# Designing a minibinder against a glycoside hydrolase family 57 protein

The target is a bacterial glycoside hydrolase family 57 N-terminal domain-containing protein.

Target sequence: MGFIKIKLKKRKDIVKFNFLYSLHQHLGWPRSDKYNPEQIYIYTTDDLFDINKKVLFRIKNWVSFDII

Starting binder: SSKRLKRLRKVLRKSLKRLNKRLSRIKKDDGDDRDDLLDELAGDATAAFRDIMDEAFDIERDEPSARREVRRFMRRAFNMFLRLIDKIQDLIN

Predicted complex (target, then binder):
Amino acid sequence: MGFIKIKLKKRKDIVKFNFLYSLHQHLGWPRSDKYNPEQIYIYTTDDLFDINKKVLFRIKNWVSFDII
Amino acid sequence: SSKRLKRLRKVLRKSLKRLNKRLSRIKKDDGDDRDDLLDELAGDATAAFRDIMDEAFDIERDEPSARREVRRFMRRAFNMFLRLIDKIQDLIN
């Protein structure tokens, strides 16, 4: 169990990111930081990290963010 | 032709109609809870879209001959819900 951390360029893109990420069932659990909501922690299992990274690169077509 | 897909097209139309009506009511709301209502609407739109896509995946699995129509439907549904999500996002401060 671990996480992938991303930082959205625009805070309000949380809505669009969550919509796009939710299209992929069973990949993980995205949680925004309470005080910096543009920072999203995606909790997932080790065997799903590569799939998550591929999905995140596809989401970059619609939402600007950095994987940190 | 797929009867399940015809029913799912109706579900898509009705879901978007209901969600757009809620959006219109929220846009007229001058109250302090407007952004909370928009967040709730975005969550409900996301859940509705996931339910529609889950059924579409089941139809594709169960009726392989309908795969082309199902994939076209999924692309259309995705674009329609993305436009709704963009509208909601643009209204949130």
């Amino acid at each position: 169990m671990g996480f992938i951390k991303i930082k959205l360029k625009k805070r309000k893109d949380i809505v669009k990111f969550n919509f796009l990420y939710s299209l992929h069932q069973h990949l993980g659990w995205p949680r925004s930081d309470k005080y910096n909501p543009e920072q999203i922690y995606i909790y997932t299992t080790d065997d799903l990290f590569d799939i998550n990274k591929k999905v995140l690169f596809r989401i970059k077509n619609w939402v600007s963010f950095d994987i940190i | 032709s797929s009867k399940r897909l015809k029913r799912l097209r109706k579900v898509l139309r009705k879901s978007l109609k209901r969600l757009n009506k809620r959006l219109s009511r929220i846009k007229k709301d001058d109250g302090d809870d407007r952004d909370d209502l928009l967040d709730e609407l975005a969550g409900d739109a996301t859940a509705a879209f996931r339910d529609i896509m889950d059924e579409a995946f089941d139809i594709e699995r169960d009726e392989p001959s309908a795969r082309r129509e199902v994939r076209r439907f999924m692309r259309r549904a995705f674009n329609m819900f993305l436009r709704l999500i963009d509208k909601i996002q643009d209204l949130i401060n």

All structures and binding changes here are computed predictions, and none has been confirmed by measurement.

## Variant 1: F57R

The binder's F57, on helix 2, has no lasting contact with the target. Would arginine here improve predicted binding?

Yes, by a large margin, and this becomes the best design so far. R57 grazes the target's L23 and Q25. Such light contact hardly explains the gain, though a long polar side chain may suit this edge of the interface better than an exposed ring.

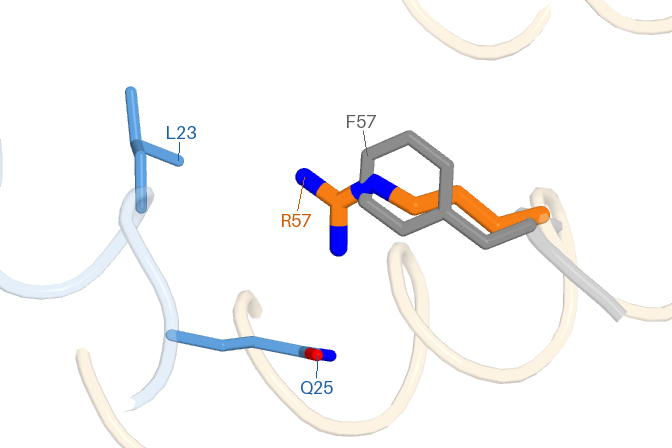
F57R beside target L23 and Q25, with the old side chain gray, the new one orange and target residues blue. Dashes in these pictures mark polar contacts in a single prediction; the text goes by what most predictions agree on, which may be fewer bonds.

## Variant 2: F78E and Q89E

Both swaps are on binder helix 3. F78 rests against the target's F19, L20, L23 and W62. Q89 lies along target K12, V15 and K16, hydrogen-bonding to D13 and the K16 backbone. What is the verdict?

Strongly detrimental to predicted binding, so both are dropped. The binder can no longer be placed reliably. One glutamate would face a hydrophobic patch and the other the acidic target D13, so either could be responsible.

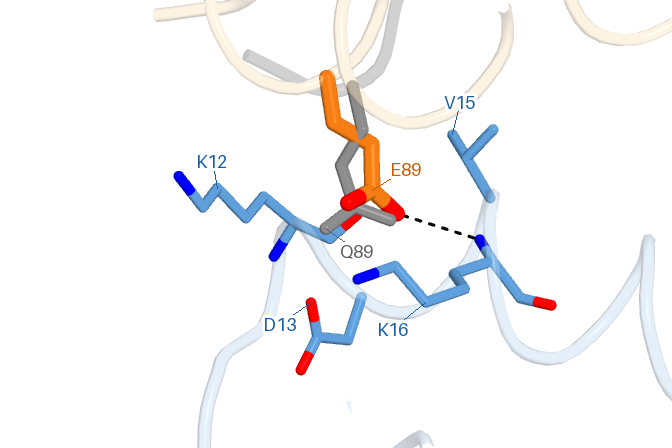
Q89E with target K12, D13, V15 and K16.

## Variant 3: R57K and D90P

The binder's R57 grazes target L23 and Q25, while D90, on helix 3, brushes target K12. Which way does affinity shift?

Downward, in the prediction, and neither swap is kept. K57 reaches only target L23, P90 still brushes K12, and the binder's Q89 loses its packing against V15 and K16. Proline may distort the helix next to Q89, but the shorter lysine could also contribute.

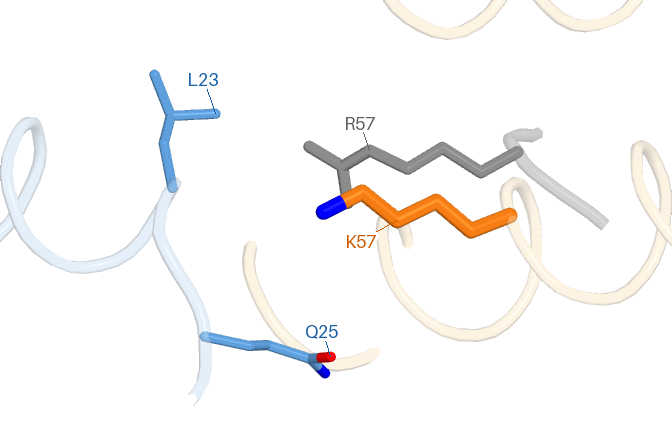
R57K with target L23 and Q25.

## Variant 4: R9K and M53L

Neither R9, on binder helix 1, nor M53, on helix 2, holds a contact with the target. How does this pair rate?

Beneficial to predicted binding, and it becomes the best design so far. K9 stays out of contact, L53 lightly meets target L23, and the binder's R50 gains a hydrogen bond to the target's S22 backbone. Leucine may help seat helix 2, although the two swaps are not tested apart.

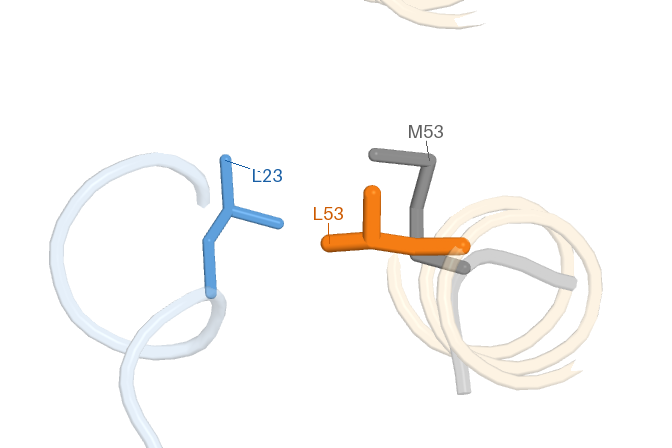
M53L with target L23.

## Variant 5: F78W and L82F

The binder's F78 covers target F19, L20, L23 and W62. One turn along, L82 meets target K16, F19 and W62. Would these larger side chains improve predicted binding?

No, they are a setback and are discarded. W78 loses target F19 and L23, while F82 adds L20. The binder's R57 gains a hydrogen bond to the target's L23 backbone, but Q89 stops packing against D13. Enlarging both neighbors may crowd the patch.

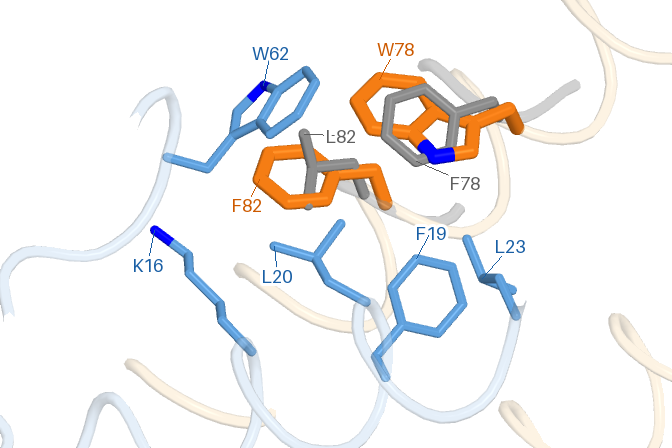
L82F and F78W with target K16, F19, L20, L23 and W62.

## Variant 6: L82H

The binder's L82 sits among the target's K16, F19 and W62. What is the verdict on histidine?

Detrimental to predicted binding, so leucine stays. H82 touches the same residues, which points to chemistry as the cause. A polar ring is probably costly to bury against the target's aromatic side chains.

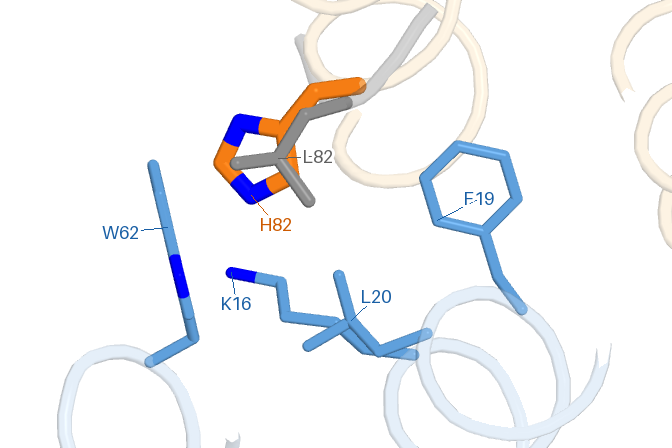
L82H with target K16, F19, L20 and W62.

## Variant 7: R50Y and F78M

R50, on binder helix 2, leans on target S22 and hydrogen-bonds to its backbone. F78 fills the patch of target F19, L20, L23 and W62. Which way does affinity move?

Predicted affinity falls steeply, and both swaps are rejected. No dependable bound arrangement emerges. Tyrosine may fail to replace arginine's hydrogen bond, and flexible methionine may cover the patch less well than a flat ring, but their effects cannot be separated.

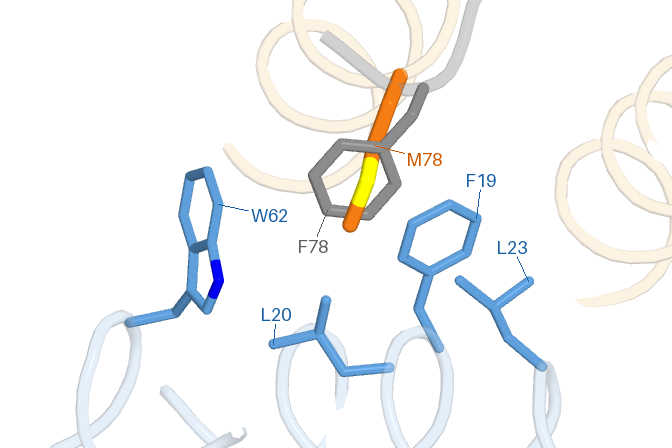
F78M with target F19, L20, L23 and W62.

## Variant 8: K27A and D86N

K27, on binder helix 1, is clear of the target. D86, on helix 3, forms a salt bridge with target K16. How does this pair rate?

Most likely neutral for predicted binding, and it is not adopted. A27 remains out of contact, and N86 hydrogen-bonds to target K16. An uncharged polar partner appears sufficient for this lysine.

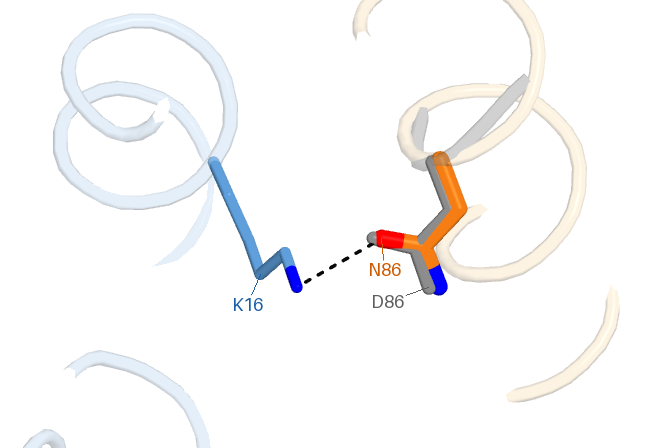
D86N with target K16.

## Variant 9: R57I and N93Q

The binder's R57 lightly touches target L23, and N93, at its C-terminus, makes no lasting contact. Would this variant be expected to bind better?

No, it is predicted to bind less well and is set aside. Neither new residue engages the target. The likelier cause is the short, branched isoleucine, which lacks arginine's reach and polar tip, though N93Q is not ruled out.

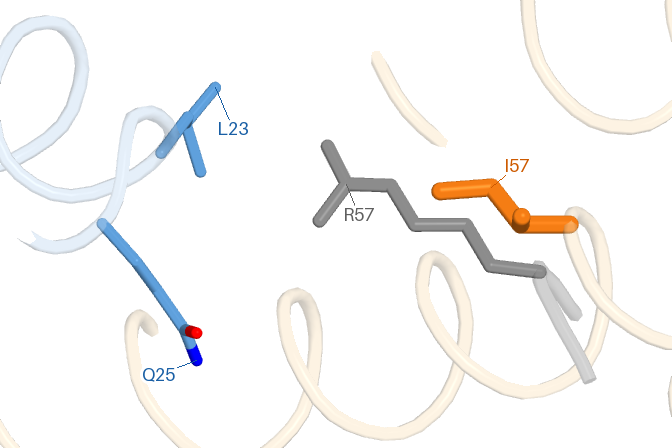
R57I with target L23 and Q25.

## Variant 10: D29Y and D39Y

D29 lies in a binder loop, out of contact, and D39, on helix 2, just brushes target V15. What is the verdict on two tyrosines?

Beneficial to predicted binding, giving a new best design so far. Y29 makes no contact, but Y39 settles against target K12 and V15. The binder's A42 now meets V15 too, R57 hydrogen-bonds to the target's L23 backbone, and Q89 gains a backbone hydrogen bond to K12. Packing is lost between L82 and target K16, and between Q89 and target D13.

A ring plausibly covers valine and the carbon chain of lysine better than aspartate does, although D29Y may share the credit.

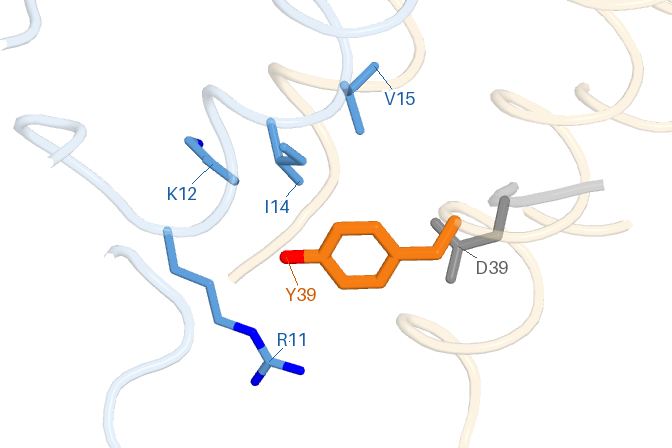
D39Y with target R11, K12, I14 and V15.

## Variant 11: I92L

I92, in the binder's tail, rests on target K12 and shares a backbone hydrogen bond with it. Which way does leucine shift affinity?

Neither way appreciably, in the prediction, so isoleucine stays. L92 keeps both interactions and adds target V15, while the binder's Q89 loses its hydrogen bond to the K16 backbone. These small changes may cancel.

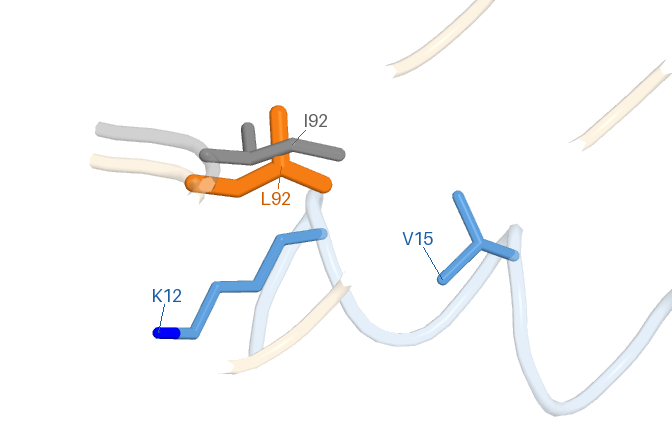
I92L with target K12 and V15.

## Variant 12: A42K

The small A42, on binder helix 2, sits against target V15. How does lysine rate here?

Very harmful to predicted binding, and it is rejected. The model finds no convincing way to seat the binder. Lysine probably needs more room than this spot offers, and it would bring positive charge near the target's K12 and K16.

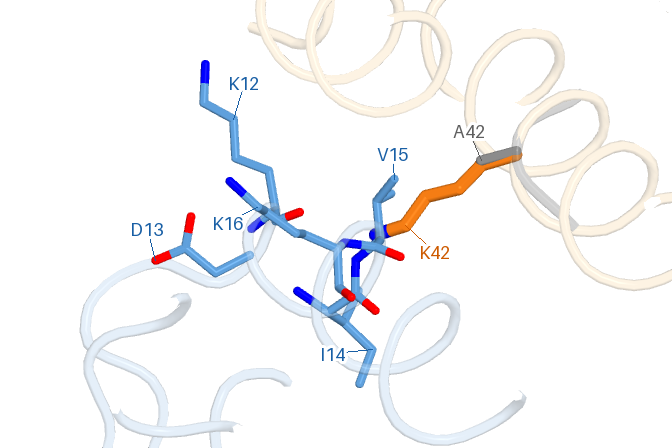
A42K laid onto the earlier design's pose, with target K12, D13, I14, V15 and K16.

## Variant 13: F78Y and F81Y

The binder's F78 contacts target F19, L20 and L23, and F81, also on helix 3, contacts target F19. Would a hydroxyl on each ring improve predicted binding?

No, it is a lateral change, and the phenylalanines stay. Both tyrosines keep the same partners. The six-membered ring seems to supply the fit, with the hydroxyls making little difference.

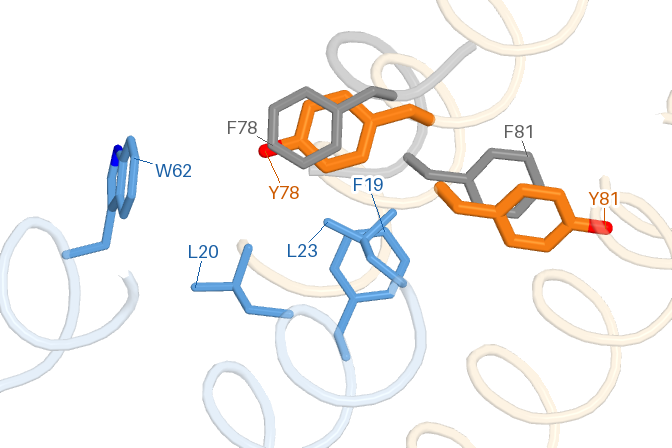
F78Y and F81Y with target F19, L20, L23 and W62.

## Variant 14: K21A and Q89V

K21, on binder helix 1, does not engage the target. Q89 packs with target K12 and V15, shares a backbone hydrogen bond with K12, and also hydrogen-bonds to D13 and the K16 backbone. What is the verdict?

Neutral for predicted binding, and neither swap is carried forward. A21 makes no contact. V89 keeps the packing and the bond to target K12 but gives up the bonds to D13 and K16, and the binder's Y39 slips off K12. Glutamine's side-chain bonds may be worth little once the cost of shedding water is paid.

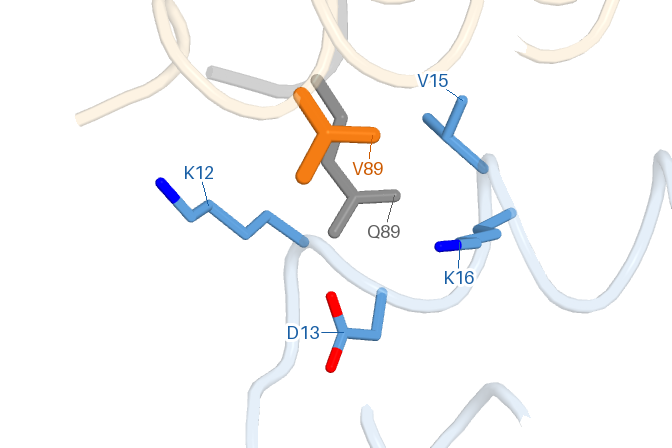
Q89V with target K12, D13, V15 and K16.

## Variant 15: S65G and I92L

S65 lies in a binder loop without target contacts, while I92 holds target K12 through packing and a backbone hydrogen bond. Which way does affinity go?

Predicted affinity is about unchanged, and the best design so far stands. G65 touches nothing on the target. L92 again adds target V15 as the binder's Q89 loses its bond to the K16 backbone. The resemblance to variant 11 suggests that S65G matters little.

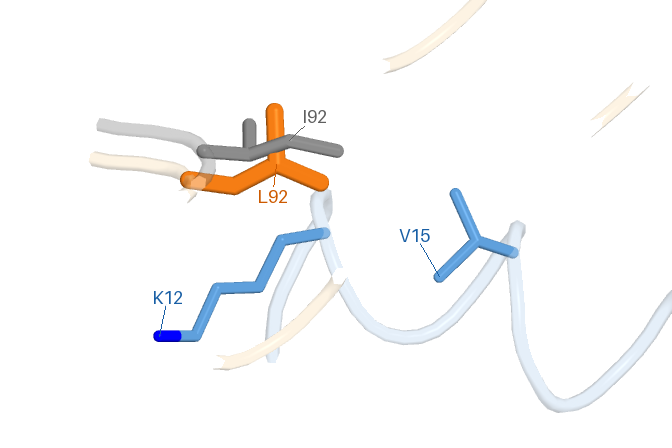
I92L with target K12 and V15.

## Variant 16: Y39N and R57V

The binder's Y39 covers target K12 and V15, and R57 hydrogen-bonds to the target's L23 backbone. How does this pair rate?

Severely harmful to predicted binding, so both are dropped. N39 only skims target V15, and V57 loses contact. The binder's A42 leaves V15, and Q89 and I92 lose their backbone hydrogen bonds to K12, though L82 regains K16. Shortening both side chains probably loosens both ends of the interface.

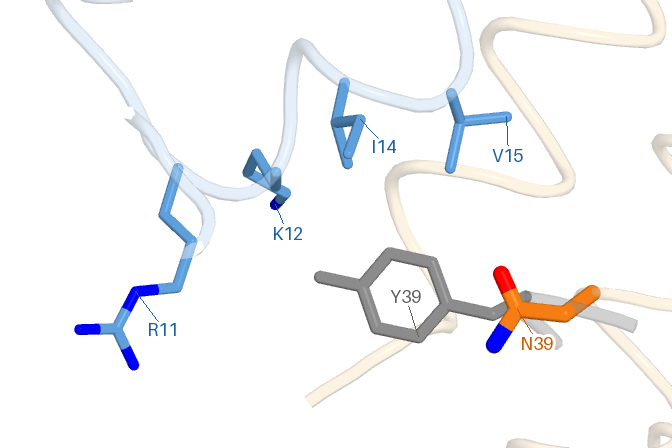
Y39N with target R11, K12, I14 and V15.

## Variant 17: K27A

The binder's K27, on helix 1, has no target partner. Would alanine alone improve predicted binding?

No, it is a sideways step and is not kept. A27 is also out of contact. This supports the idea that D86N in variant 8 is tolerated in its own right.

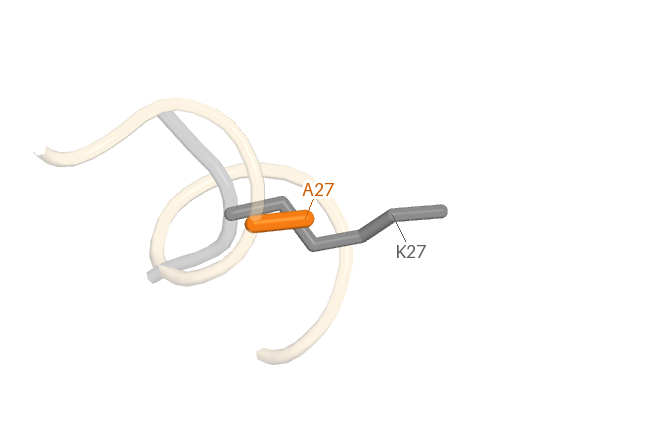
K27A, with no target residue close enough to be drawn.

## Variant 18: Q89E and I92A

The binder's Q89 lies against target K12 and V15, with hydrogen bonds to K12, D13 and K16. I92 rests on target K12 and shares a backbone hydrogen bond with it. What is the verdict?

Strongly detrimental to predicted binding, and both are discarded. E89 contacts target K12, D13, V15 and K16 and keeps the K16 backbone bond, but its negative charge sits close to D13. A92 loses the target altogether. The binder's Y39 leaves K12 and A42 leaves V15, while L82 picks up K16.

Repulsion from target D13 would also fit variant 2. Glutamate is never tried alone at position 89, however, and losing isoleucine's bulk may matter too.

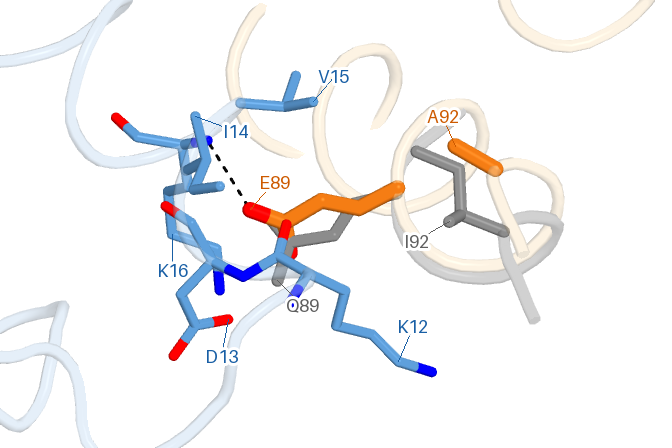
Q89E and I92A with target K12, D13, I14, V15 and K16.

## Variant 19: A42G and I92L

The binder's A42 nestles against target V15, and I92 has its packing and backbone hydrogen bond with target K12. Which way does affinity shift?

In neither direction, by prediction, so the swaps are not adopted. G42 only brushes target V15, L92 preserves both interactions with K12, and the binder's Q89 trades packing against K12 for K16. Position 42 apparently copes with less bulk far better than with a long, charged side chain.

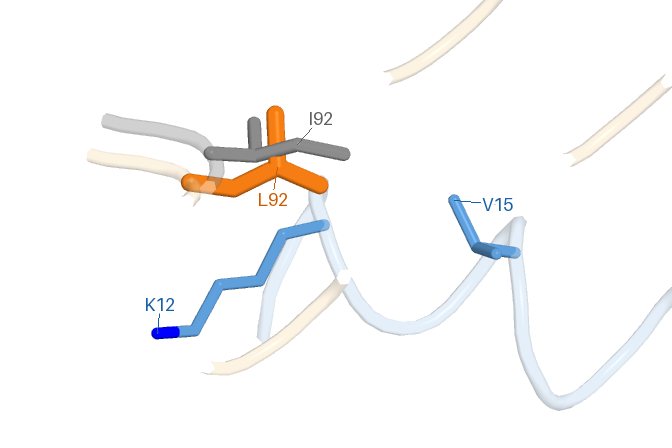
I92L with target K12 and V15.

## What the target wants from a binder

The best design overall is variant 10, which carries R9K, D29Y, D39Y, M53L and F57R. It is predicted to bind far better than the starting design, with a confidently modelled interface.

Final sequence: SSKRLKRLKKVLRKSLKRLNKRLSRIKKYDGDDRDDLLYELAGDATAAFRDILDEARDIERDEPSARREVRRFMRRAFNMFLRLIDKIQDLIN

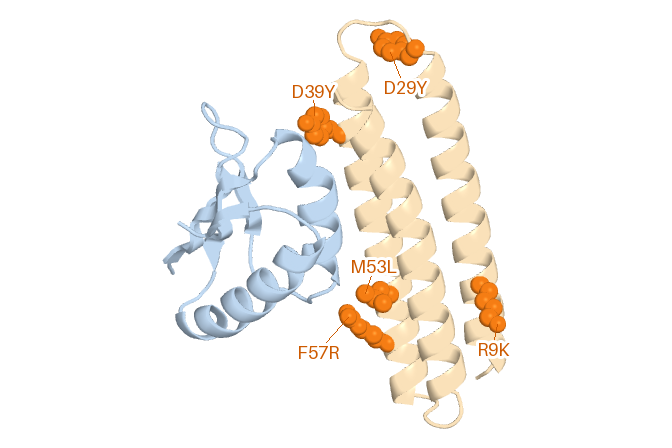
The final complex, with the target pale blue, the binder pale orange and side chains that differ from the start as orange spheres.

The predictions favor a hydrophobic center over the target's V15, F19, L20, L23 and W62, supplied by the binder's F49, L53, F78, F81, L82 and I85. Phenylalanine or tyrosine suits positions 78 and 81, and leucine suits 82. Histidine at 82 is disfavored, as are the tested combinations with glutamate, methionine or tryptophan at 78. F49 and I85 are never varied, so their role rests on contacts alone.

Around target K12 and V15, the predictions favor tyrosine at binder position 39, a very small residue at 42, and isoleucine or leucine at 92. Position 89 accepts glutamine or valine, and position 86 can meet target K16 with aspartate or asparagine. Lysine at 42 is the clearest thing to avoid. Glutamate at 89, proline at 90 and alanine at 92 are also suspect, though each appears only in a pair.

At the other end, the predictions favor long polar side chains. The binder's R50 and R57 hydrogen-bond to the target backbone at S22 and L23, and D54 bonds to target Q25. Arginine at 57 is the only swap shown to improve predicted binding on its own, and every variant that replaces either arginine fares worse.